Scientist: A tryptophan sits beside a proline at the start of a helix in our target, a DUF2703 domain-containing protein. The target sequence is: MEIELLYTEDCPWYQTVLKYLEEIVKEKKLDIPVKMLKIKSDDDAVKHRFTGSPTARGNGQDIDFAAQEKEIVSMGCRLYLEGDKISNLPSKEMIRRAIESYIQGTSN

The starting binder is a nanobody with this sequence: QVQLQESGGGLVQPGGSLRLSCAASGSISSLINLGWYRQPPGKQREWVATIFEDDSTYYADSVKGRFAISRDNAKNTVYLQMNDLKPEDTAVYYCNAASESSYSWGQGTQVTVSS

Co-folded model of the target and the binder:
């Protein structure tokens, strides 16, 4: 399993997402690092199919399962929708559910 | 949005110390992260340190063991204690604060480390 965190420093929420990722990796007793990838240009964003900061992926699959089939490349600050709540970062629970799914190898 | 004002920058010799302060216009106790970033001359802004609402702290490798981030919620102030300063620490230092839906940057304070 590979976990990636793609970010720009202009959107500082990646620091909180990194903390959540590391806490959940420890909680699940996984011995894997979070790979940090700073996106520096529009060309980088296209190369990595970056959909805004922050973006977290497990084995190339976005932690927001609702967003996985629609990839709009952007250098901007990403919005996350969970029920009626809009936020500039995914909740810790969204991240936990995604990591649990990657461990089980569950699709869908 | 919370407004931020940095202070405490200046000129210091290698090996010296400085303490930066970041005064906030409102409560910092409910923010999800507070941080320091820096922009060296001719380079992109880079992350330095973060303190979270649970008081856990994280540092860039280049400053670990030399810098310490802290906060005083009663004074709505974030600090960066910088020890054993090196020429490569020369930069404009920016304070940052974030809630779930908004963030603020300070205007920056210059730190110059010169032999």
């Amino acid at each position: 399993m590979e976990i990636e965190l793609l970010y720009t420093e202009d959107c500082p929420w990646y620091q909180t997402v990194l903390k959540y990722l590391e806490e959940i990796v420890k909680e699940k007793k996984l011995d894997i690092p979070v790979k940090m990838l700073k996106i520096k240009s529009d060309d980088d964003a296209v190369k990595h199919r970056f959909t805004g900061s922050p973006t977290a992926r497990g084995n190339g699959q976005d932690i927001d399962f609702a967003a996985q089939e629609k990839e709009i490349v952007s250098m901007g600050c990403r919005l996350y929708l969970e029920g009626d709540k809009i936020s500039n970062l995914p909740s810790k629970e969204m991240i936990r559910r995604a990591i649990e799914s990657y461990i089980q190898g569950t699709s869908n | 949005q919370v407004q931020l004002q940095e202070s405490g920058g200046g000129l210091v010799q290698p090996g010296g110390s400085l303490r930066l302060s970041c005064a906030a216009s409102g409560s910092i106790s409910s923010l999800i992260n507070l941080g320091w970033y820096r922009q060296p001359p001719g380079k992109q802004r880079e992350w330095v340190a973060t303190i979270f609402e649970d008081d856990s702290t994280y540092y860039a490798d280049s400053v670990k063991g030399r810098f310490a981030i802290s906060r005083d919620n009663a004074k709505n102030t974030v600090y960066l204690q910088m020890n054993d300063l090196k020429p490569e620490d020369t930069a404009v230092y920016y304070c940052n604060a974030a809630s779930e839906s908004s963030y603020s940057w300070g205007q920056g304070t210059q730190v110059t480390v010169s032999s």

How do they meet?

Colleague: All the structures and outcomes here come from computation, and none from measurement. Numbering runs sequentially along each chain, without an antibody scheme. That tryptophan is the target's Trp13, next to Pro12, and the binder's CDR3 lies against both. CDR1 and CDR2 follow the helix through Thr16 and Lys19, while CDR3 also reaches the target's Lys85 and Leu89. Every replacement is in the binder, judged against the best design so far.

Scientist: The first trial puts glycine in place of Asp54 and leucine in place of Glu100. Those acids form salt bridges with the target's Lys19 and Lys85, respectively.

Colleague: The pair is predicted to be very harmful, and no reliable binding arrangement emerges. Losing both charge pairings may explain it, though their effects can't be separated.

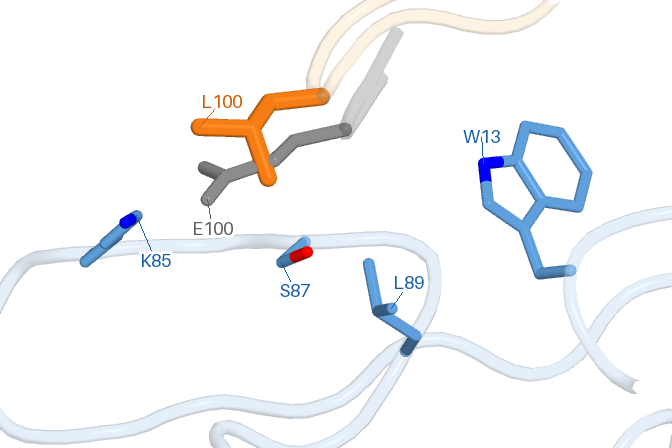
Leucine in place of Glu100, overlaid on the earlier pose near Trp13, Lys85 and Leu89, with the old side chain gray, the new orange and target residues blue. The close-ups each come from a single predicted structure, whose polar contacts are dashed; the text follows the consensus of the predictions, so the two can differ.

Scientist: What about alanine in place of Ser56, which grazes the target's Lys19, with histidine in place of Tyr103, which rests on its Pro12 and Trp13?

Colleague: That is predicted to be helpful, and both are carried forward. Each keeps its predecessor's contacts, so the contacts don't explain the gain or show which replacement earns it.

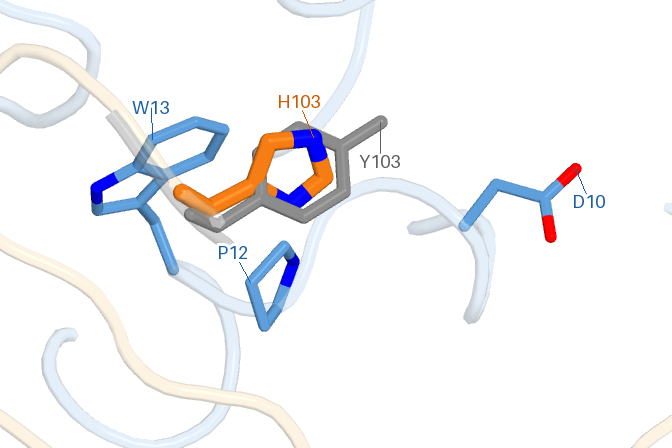
Histidine in place of Tyr103, with the target's Asp10, Pro12 and Trp13.

Scientist: And proline in place of Ser102? That CDR3 serine only brushes the target's Trp13 and Asn88.

Colleague: The prediction is that it is severely harmful, leaving the binder's placement uncertain. Proline restricts the backbone and lacks an amide hydrogen, so it may distort a loop whose other residues touch the target.

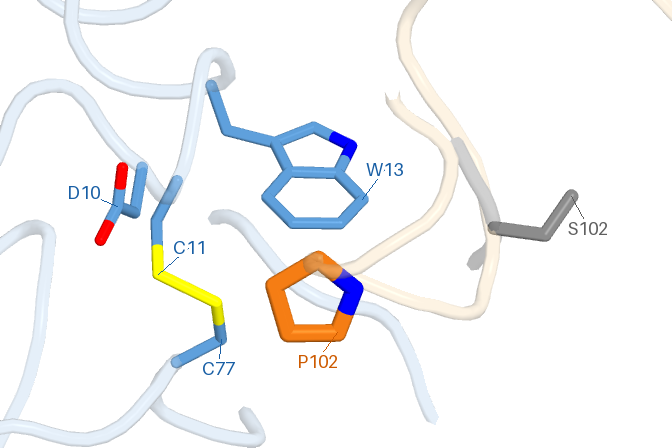
Proline in place of Ser102, overlaid on the earlier pose near the target's Asp10, Trp13 and Cys77.

Scientist: Next comes proline in place of Phe52, with threonine in place of His103. The phenylalanine covers the target's Gln15, Thr16 and Lys19, and the histidine meets Pro12 and Trp13.

Colleague: Together they are predicted to be very harmful, with no trustworthy complex. Shorter side chains may leave both patches poorly covered, and proline could also bend CDR2.

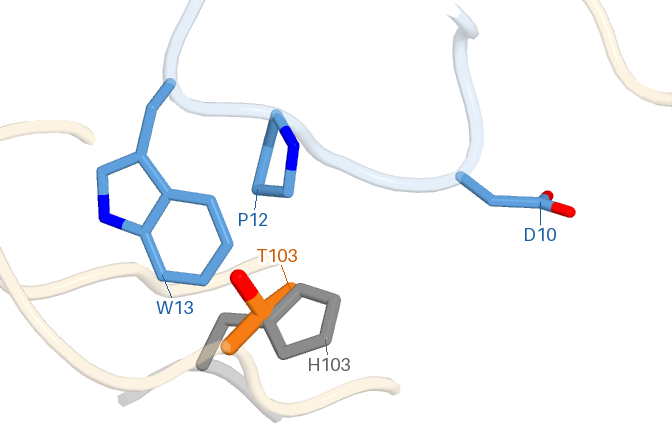
Threonine in place of His103, overlaid on the earlier pose near the target's Asp10, Pro12 and Trp13.

Scientist: Suppose we take glycine in place of Asn33 and serine in place of Ala56. Asn33, in CDR1, hydrogen-bonds to the target's Thr16 and Pro12 backbone; Ala56 skims Lys19.

Colleague: This is predicted to be badly harmful, and the binder finds no convincing position. The starting design accommodates serine, so suspicion falls on glycine, which could leave a gap and loosen CDR1.

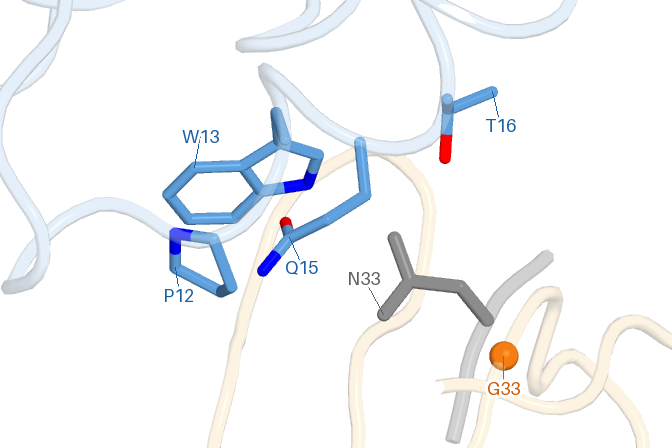
Glycine in place of Asn33, with the target's Pro12, Trp13, Gln15 and Thr16.

Scientist: How does glutamine in place of Ile32 fare alongside tyrosine in place of Phe52? Ile32 touches the target's Leu89, and Phe52 lies along the helix.

Colleague: They are predicted to be strongly harmful, and the docking is unreliable. Both add polar groups where nonpolar side chains make contact, which may carry a cost in shedding water.

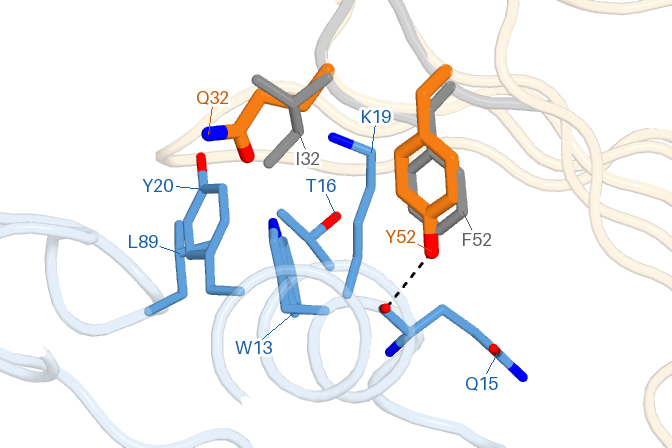
Tyrosine in place of Phe52 and glutamine in place of Ile32, with the target's Thr16, Lys19 and Leu89.

Scientist: Another trial has asparagine in place of Ile32, again at the target's Leu89, and glutamine in place of Ser101, which lightly touches Trp13 and Ile86 through Asn88.

Colleague: The combination is predicted to be very harmful. Asn32 hydrogen-bonds to the target's Thr16, and Gln101 to its Ile86 backbone, but the Leu89 contact disappears, as does the bond from the binder's Asn33 to Pro12. The new hydrogen bonds apparently don't repay those losses.

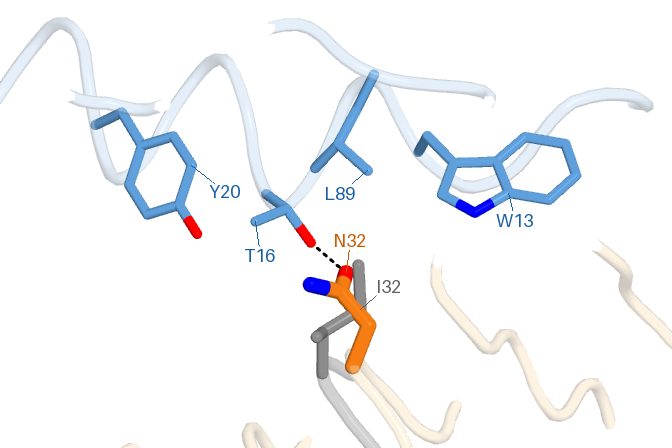
Asparagine in place of Ile32, with the target's Trp13, Thr16 and Leu89.

Scientist: Consider leucine in place of Phe52, on the helix, with serine in place of Glu100. The glutamate pairs with the target's Lys85, leans on Leu89 and bonds backbone to backbone with Asn88.

Colleague: A strongly harmful result is predicted. Leu52 reaches only Lys19, Ser100 keeps only the backbone bond, and the binder's Tyr58 leaves Lys19. Thinning both regions at once may be too much.

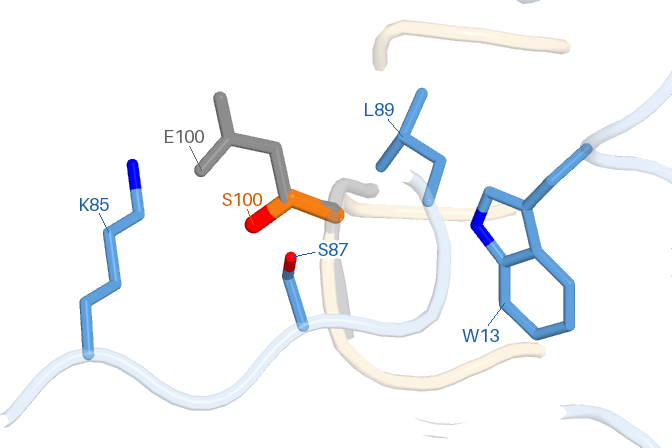
Serine in place of Glu100, with the target's Trp13, Lys85 and Leu89.

Scientist: What does glutamine in place of His103 do, where the ring sits against the target's Pro12 and Trp13?

Colleague: It is predicted to be helpful and joins the best design so far. Glutamine keeps those contacts and adds a hydrogen bond to the target's Asp10 backbone. Its flexible, neutral side chain seems long enough to do both.

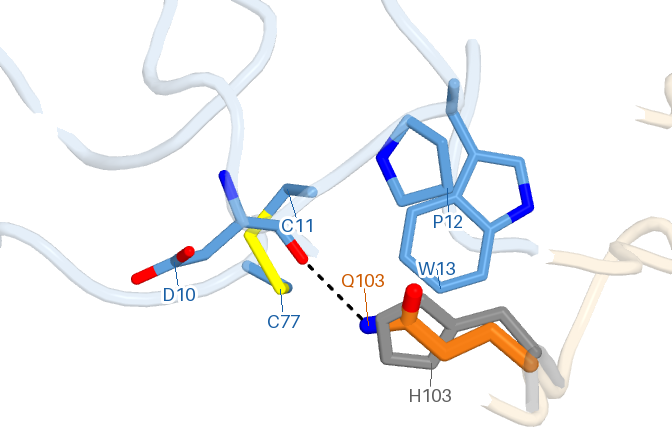
Glutamine in place of His103, with the target's Asp10, Pro12 and Trp13.

Scientist: And glutamine in place of Asn33, the hydrogen-bond partner of the target's Pro12 and Thr16?

Colleague: That is predicted to be harmless but no better, so asparagine stays. The longer amide keeps those bonds and also reaches the Thr16 backbone, suggesting room for a larger side chain.

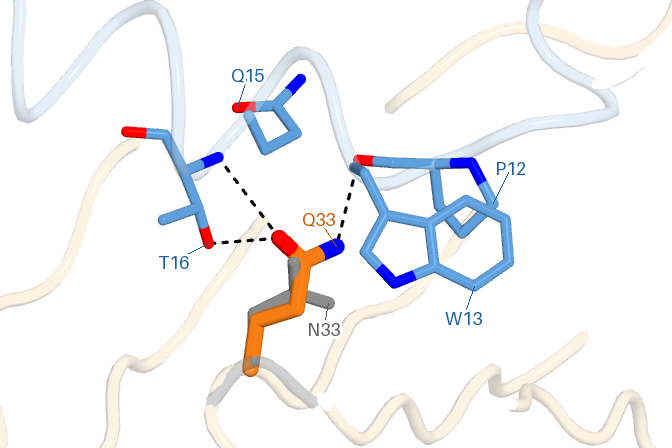
Glutamine in place of Asn33, with the target's Pro12, Trp13 and Thr16.

Scientist: Now there is arginine in place of Tyr58, a CDR2 residue resting against the target's Lys19.

Colleague: This one is predicted to be helpful, and it is kept. Arg58 lies along the target's Leu18 and forms a salt bridge with Glu22, while the binder's Ile32 gains contact with Thr16. A long, positively tipped side chain plausibly suits those neighbors, though a slight resettling of the binder may also contribute.

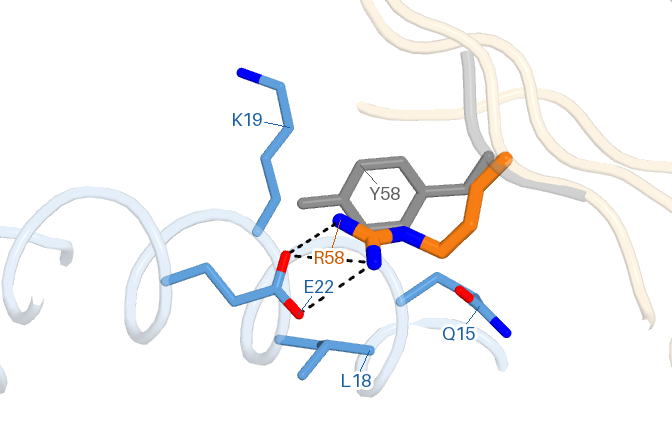
Arginine in place of Tyr58, with the target's Leu18, Lys19 and Glu22.

Scientist: What about threonine in place of Ser101, now just grazing the target's Ile86 and Asn88?

Colleague: It is predicted to be harmless, without a gain, and isn't adopted. Threonine skims those residues and Ser87, so its extra methyl group probably finds little to grip.

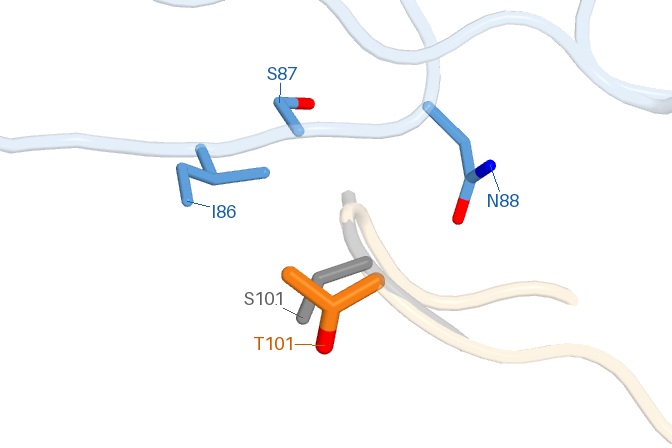
Threonine in place of Ser101, with the target's Ile86, Ser87 and Asn88.

Scientist: Take tyrosine in place of Arg58 and arginine in place of Glu100. The outgoing residues pair with the target's Glu22 and Lys85, respectively.

Colleague: The two are predicted to be harmful. Tyr58 returns to Lys19, and Arg100 keeps the Asn88 and Leu89 contacts, but both salt bridges go. Undoing the earlier gain could account for this, so repulsion from Lys85 is only a possibility.

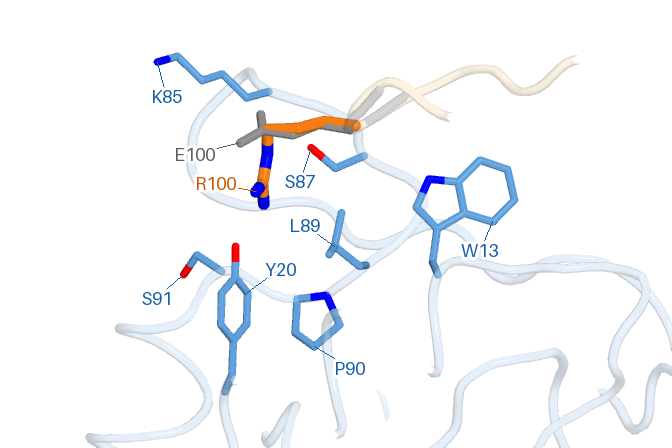
Arginine in place of Glu100, with the target's Lys85, Ser87 and Leu89.

Scientist: And serine in place of Arg58, with threonine in place of Ser102? The arginine meets the target's Leu18 and Glu22; Ser102 brushes Trp13 and Asn88.

Colleague: The pair is predicted to be harmless, though not worth keeping. Ser58 makes no lasting contact, and Thr102 touches as lightly as serine. The Glu22 salt bridge therefore looks dispensable: arginine's benefit may partly come from removing tyrosine, unless threonine compensates here.

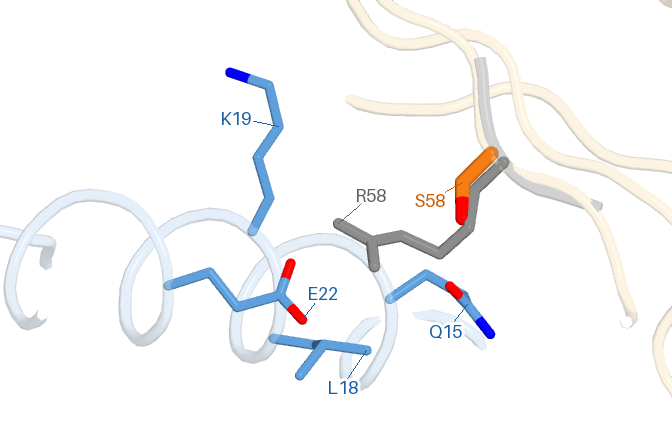
Serine in place of Arg58, with the target's Leu18, Lys19 and Glu22.

Scientist: Next is tyrosine in place of Thr50, which grazes the target's Gln15, with histidine in place of Ser99, which makes a backbone hydrogen bond with Trp13.

Colleague: These are predicted to be very harmful. His99 keeps that bond, and Tyr50 presses against Pro12 and Gln15. New hydrogen bonds appear elsewhere, but the binder's Phe52 loses Thr16 and its Asn96 loses Pro12. The added bulk may push the surfaces out of register.

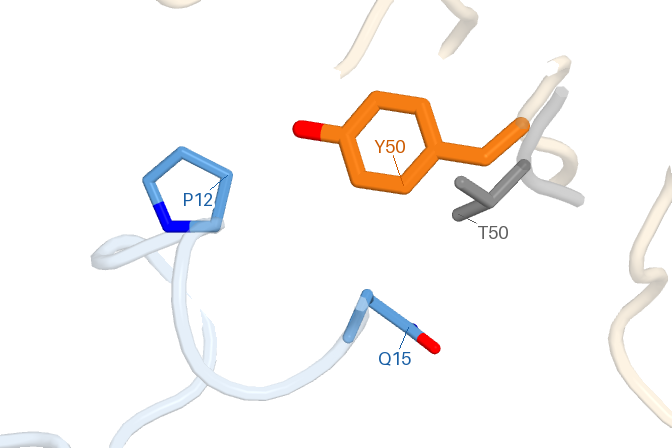
Tyrosine in place of Thr50, with the target's Pro12 and Gln15.

Scientist: How about valine in place of Asn33 and aspartate in place of Gln103? Asn33 bonds to the target's Pro12 and Thr16; Gln103 bonds to Asp10 and touches Pro12 and Trp13.

Colleague: Their predicted effect is harmful. Val33 hardly reaches the helix, and Asp103 stays against Pro12 and Trp13 but loses the Asp10 bond. A negative charge near the target's acidic loop may be unwelcome, though either replacement could be responsible.

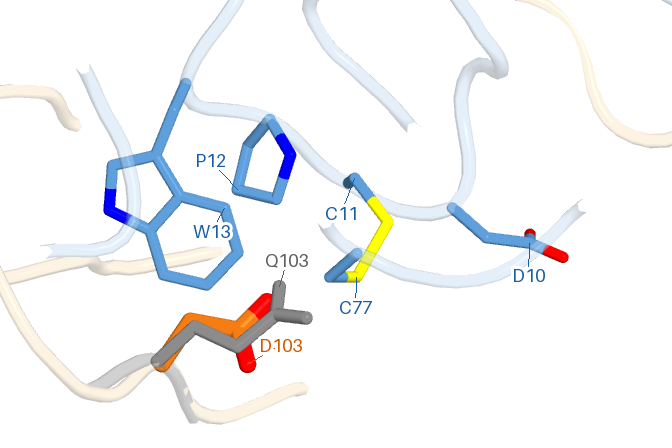
Aspartate in place of Gln103, with the target's Asp10, Pro12 and Trp13.

Scientist: What happens with tryptophan in place of Glu100, which engages the target's Lys85, Asn88 and Leu89?

Colleague: It is predicted to be harmless, and glutamate remains. The salt bridge goes, but the backbone bond survives and the ring spreads over the target's Tyr20, Leu89 and Ser91. Broader contact seems to substitute for the charge pairing.

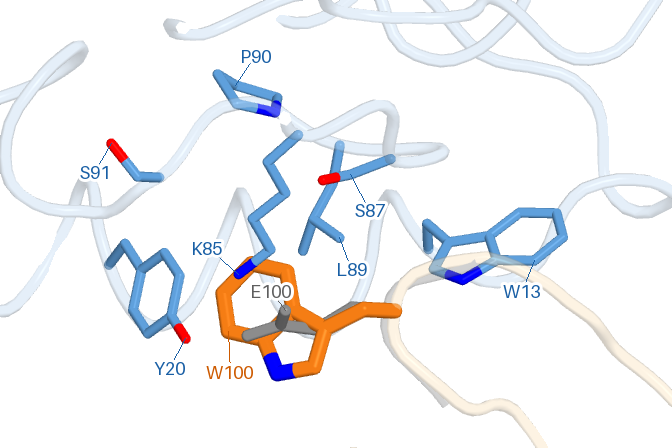
Tryptophan in place of Glu100, with the target's Tyr20, Lys85, Leu89 and Ser91.

Scientist: And isoleucine in place of Asn33, with its hydrogen bonds to the target's Pro12 and Thr16?

Colleague: Harmless is the prediction, with no gain to carry forward. Ile33 nestles against Pro12 and Trp13 instead. Filling this space adequately may matter more than hydrogen bonding.

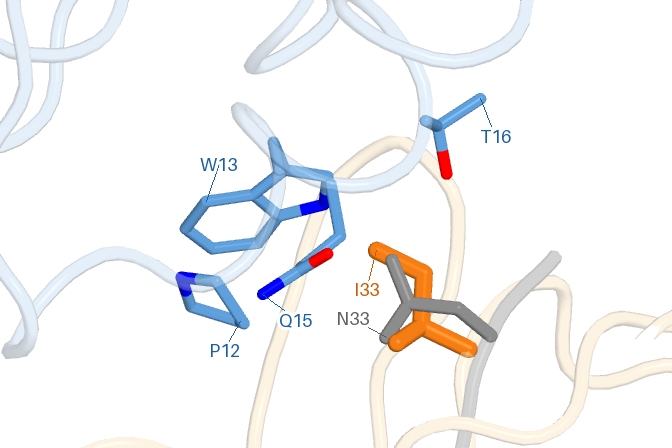
Isoleucine in place of Asn33, with the target's Pro12, Trp13 and Thr16.

Scientist: What about leucine in place of Phe52 by itself, over the target's Gln15, Thr16 and Lys19?

Colleague: Alone, it is predicted to be harmless, and phenylalanine stays. Leucine keeps Gln15 and Lys19, while contacts shift around the target's Glu9 and Asp10. The ring seems optional, which points to Ser100, or the combination, in the earlier pairing, although the surrounding design has since changed.

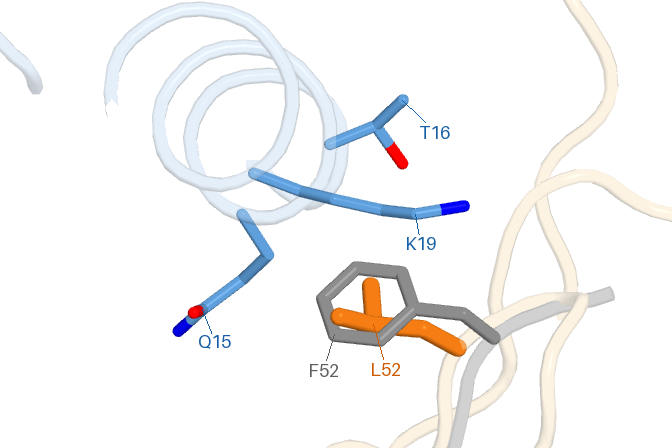
Leucine in place of Phe52, with the target's Gln15, Thr16 and Lys19.

Scientist: Which design comes out best overall?

Colleague: The one with Ala56, Arg58 and Gln103. It is predicted to be far better than the start, with a confidently modelled interface. Its sequence is: QVQLQESGGGLVQPGGSLRLSCAASGSISSLINLGWYRQPPGKQREWVATIFEDDATRYADSVKGRFAISRDNAKNTVYLQMNDLKPEDTAVYYCNAASESSQSWGQGTQVTVSS

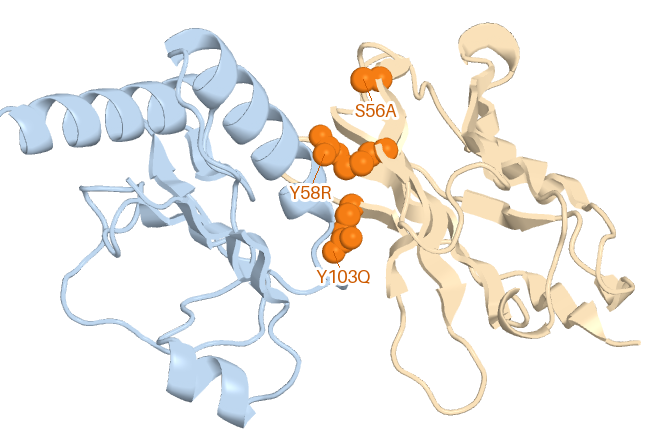
The final complex, with the target pale blue, the binder pale orange and side chains that differ from the start as orange spheres.

Scientist: So what does this target want from a binder?

Colleague: The predictions favor close coverage of its Pro12, Trp13 and the adjoining helix, with the framework meeting Glu9 and Asp10. At binder position 103 they favor glutamine, which touches both rings and bonds to the Asp10 backbone. Position 33 takes asparagine, glutamine or isoleucine. Positions 32 and 52 seem to want nonpolar side chains, facing the target's Leu89 and helix respectively. Position 100 accepts glutamate for Lys85 or tryptophan for broader contact. Arginine beats tyrosine at 58, though its salt bridge appears optional, and Asp54 remains paired with Lys19.

The clearest thing to avoid is proline at 102. With less certainty, because they come in pairs, the predictions also disfavor glycine at 33 or 54, polar residues at 32, proline or tyrosine at 52, serine or leucine at 100, threonine or aspartate at 103, and added bulk at 50 and 99.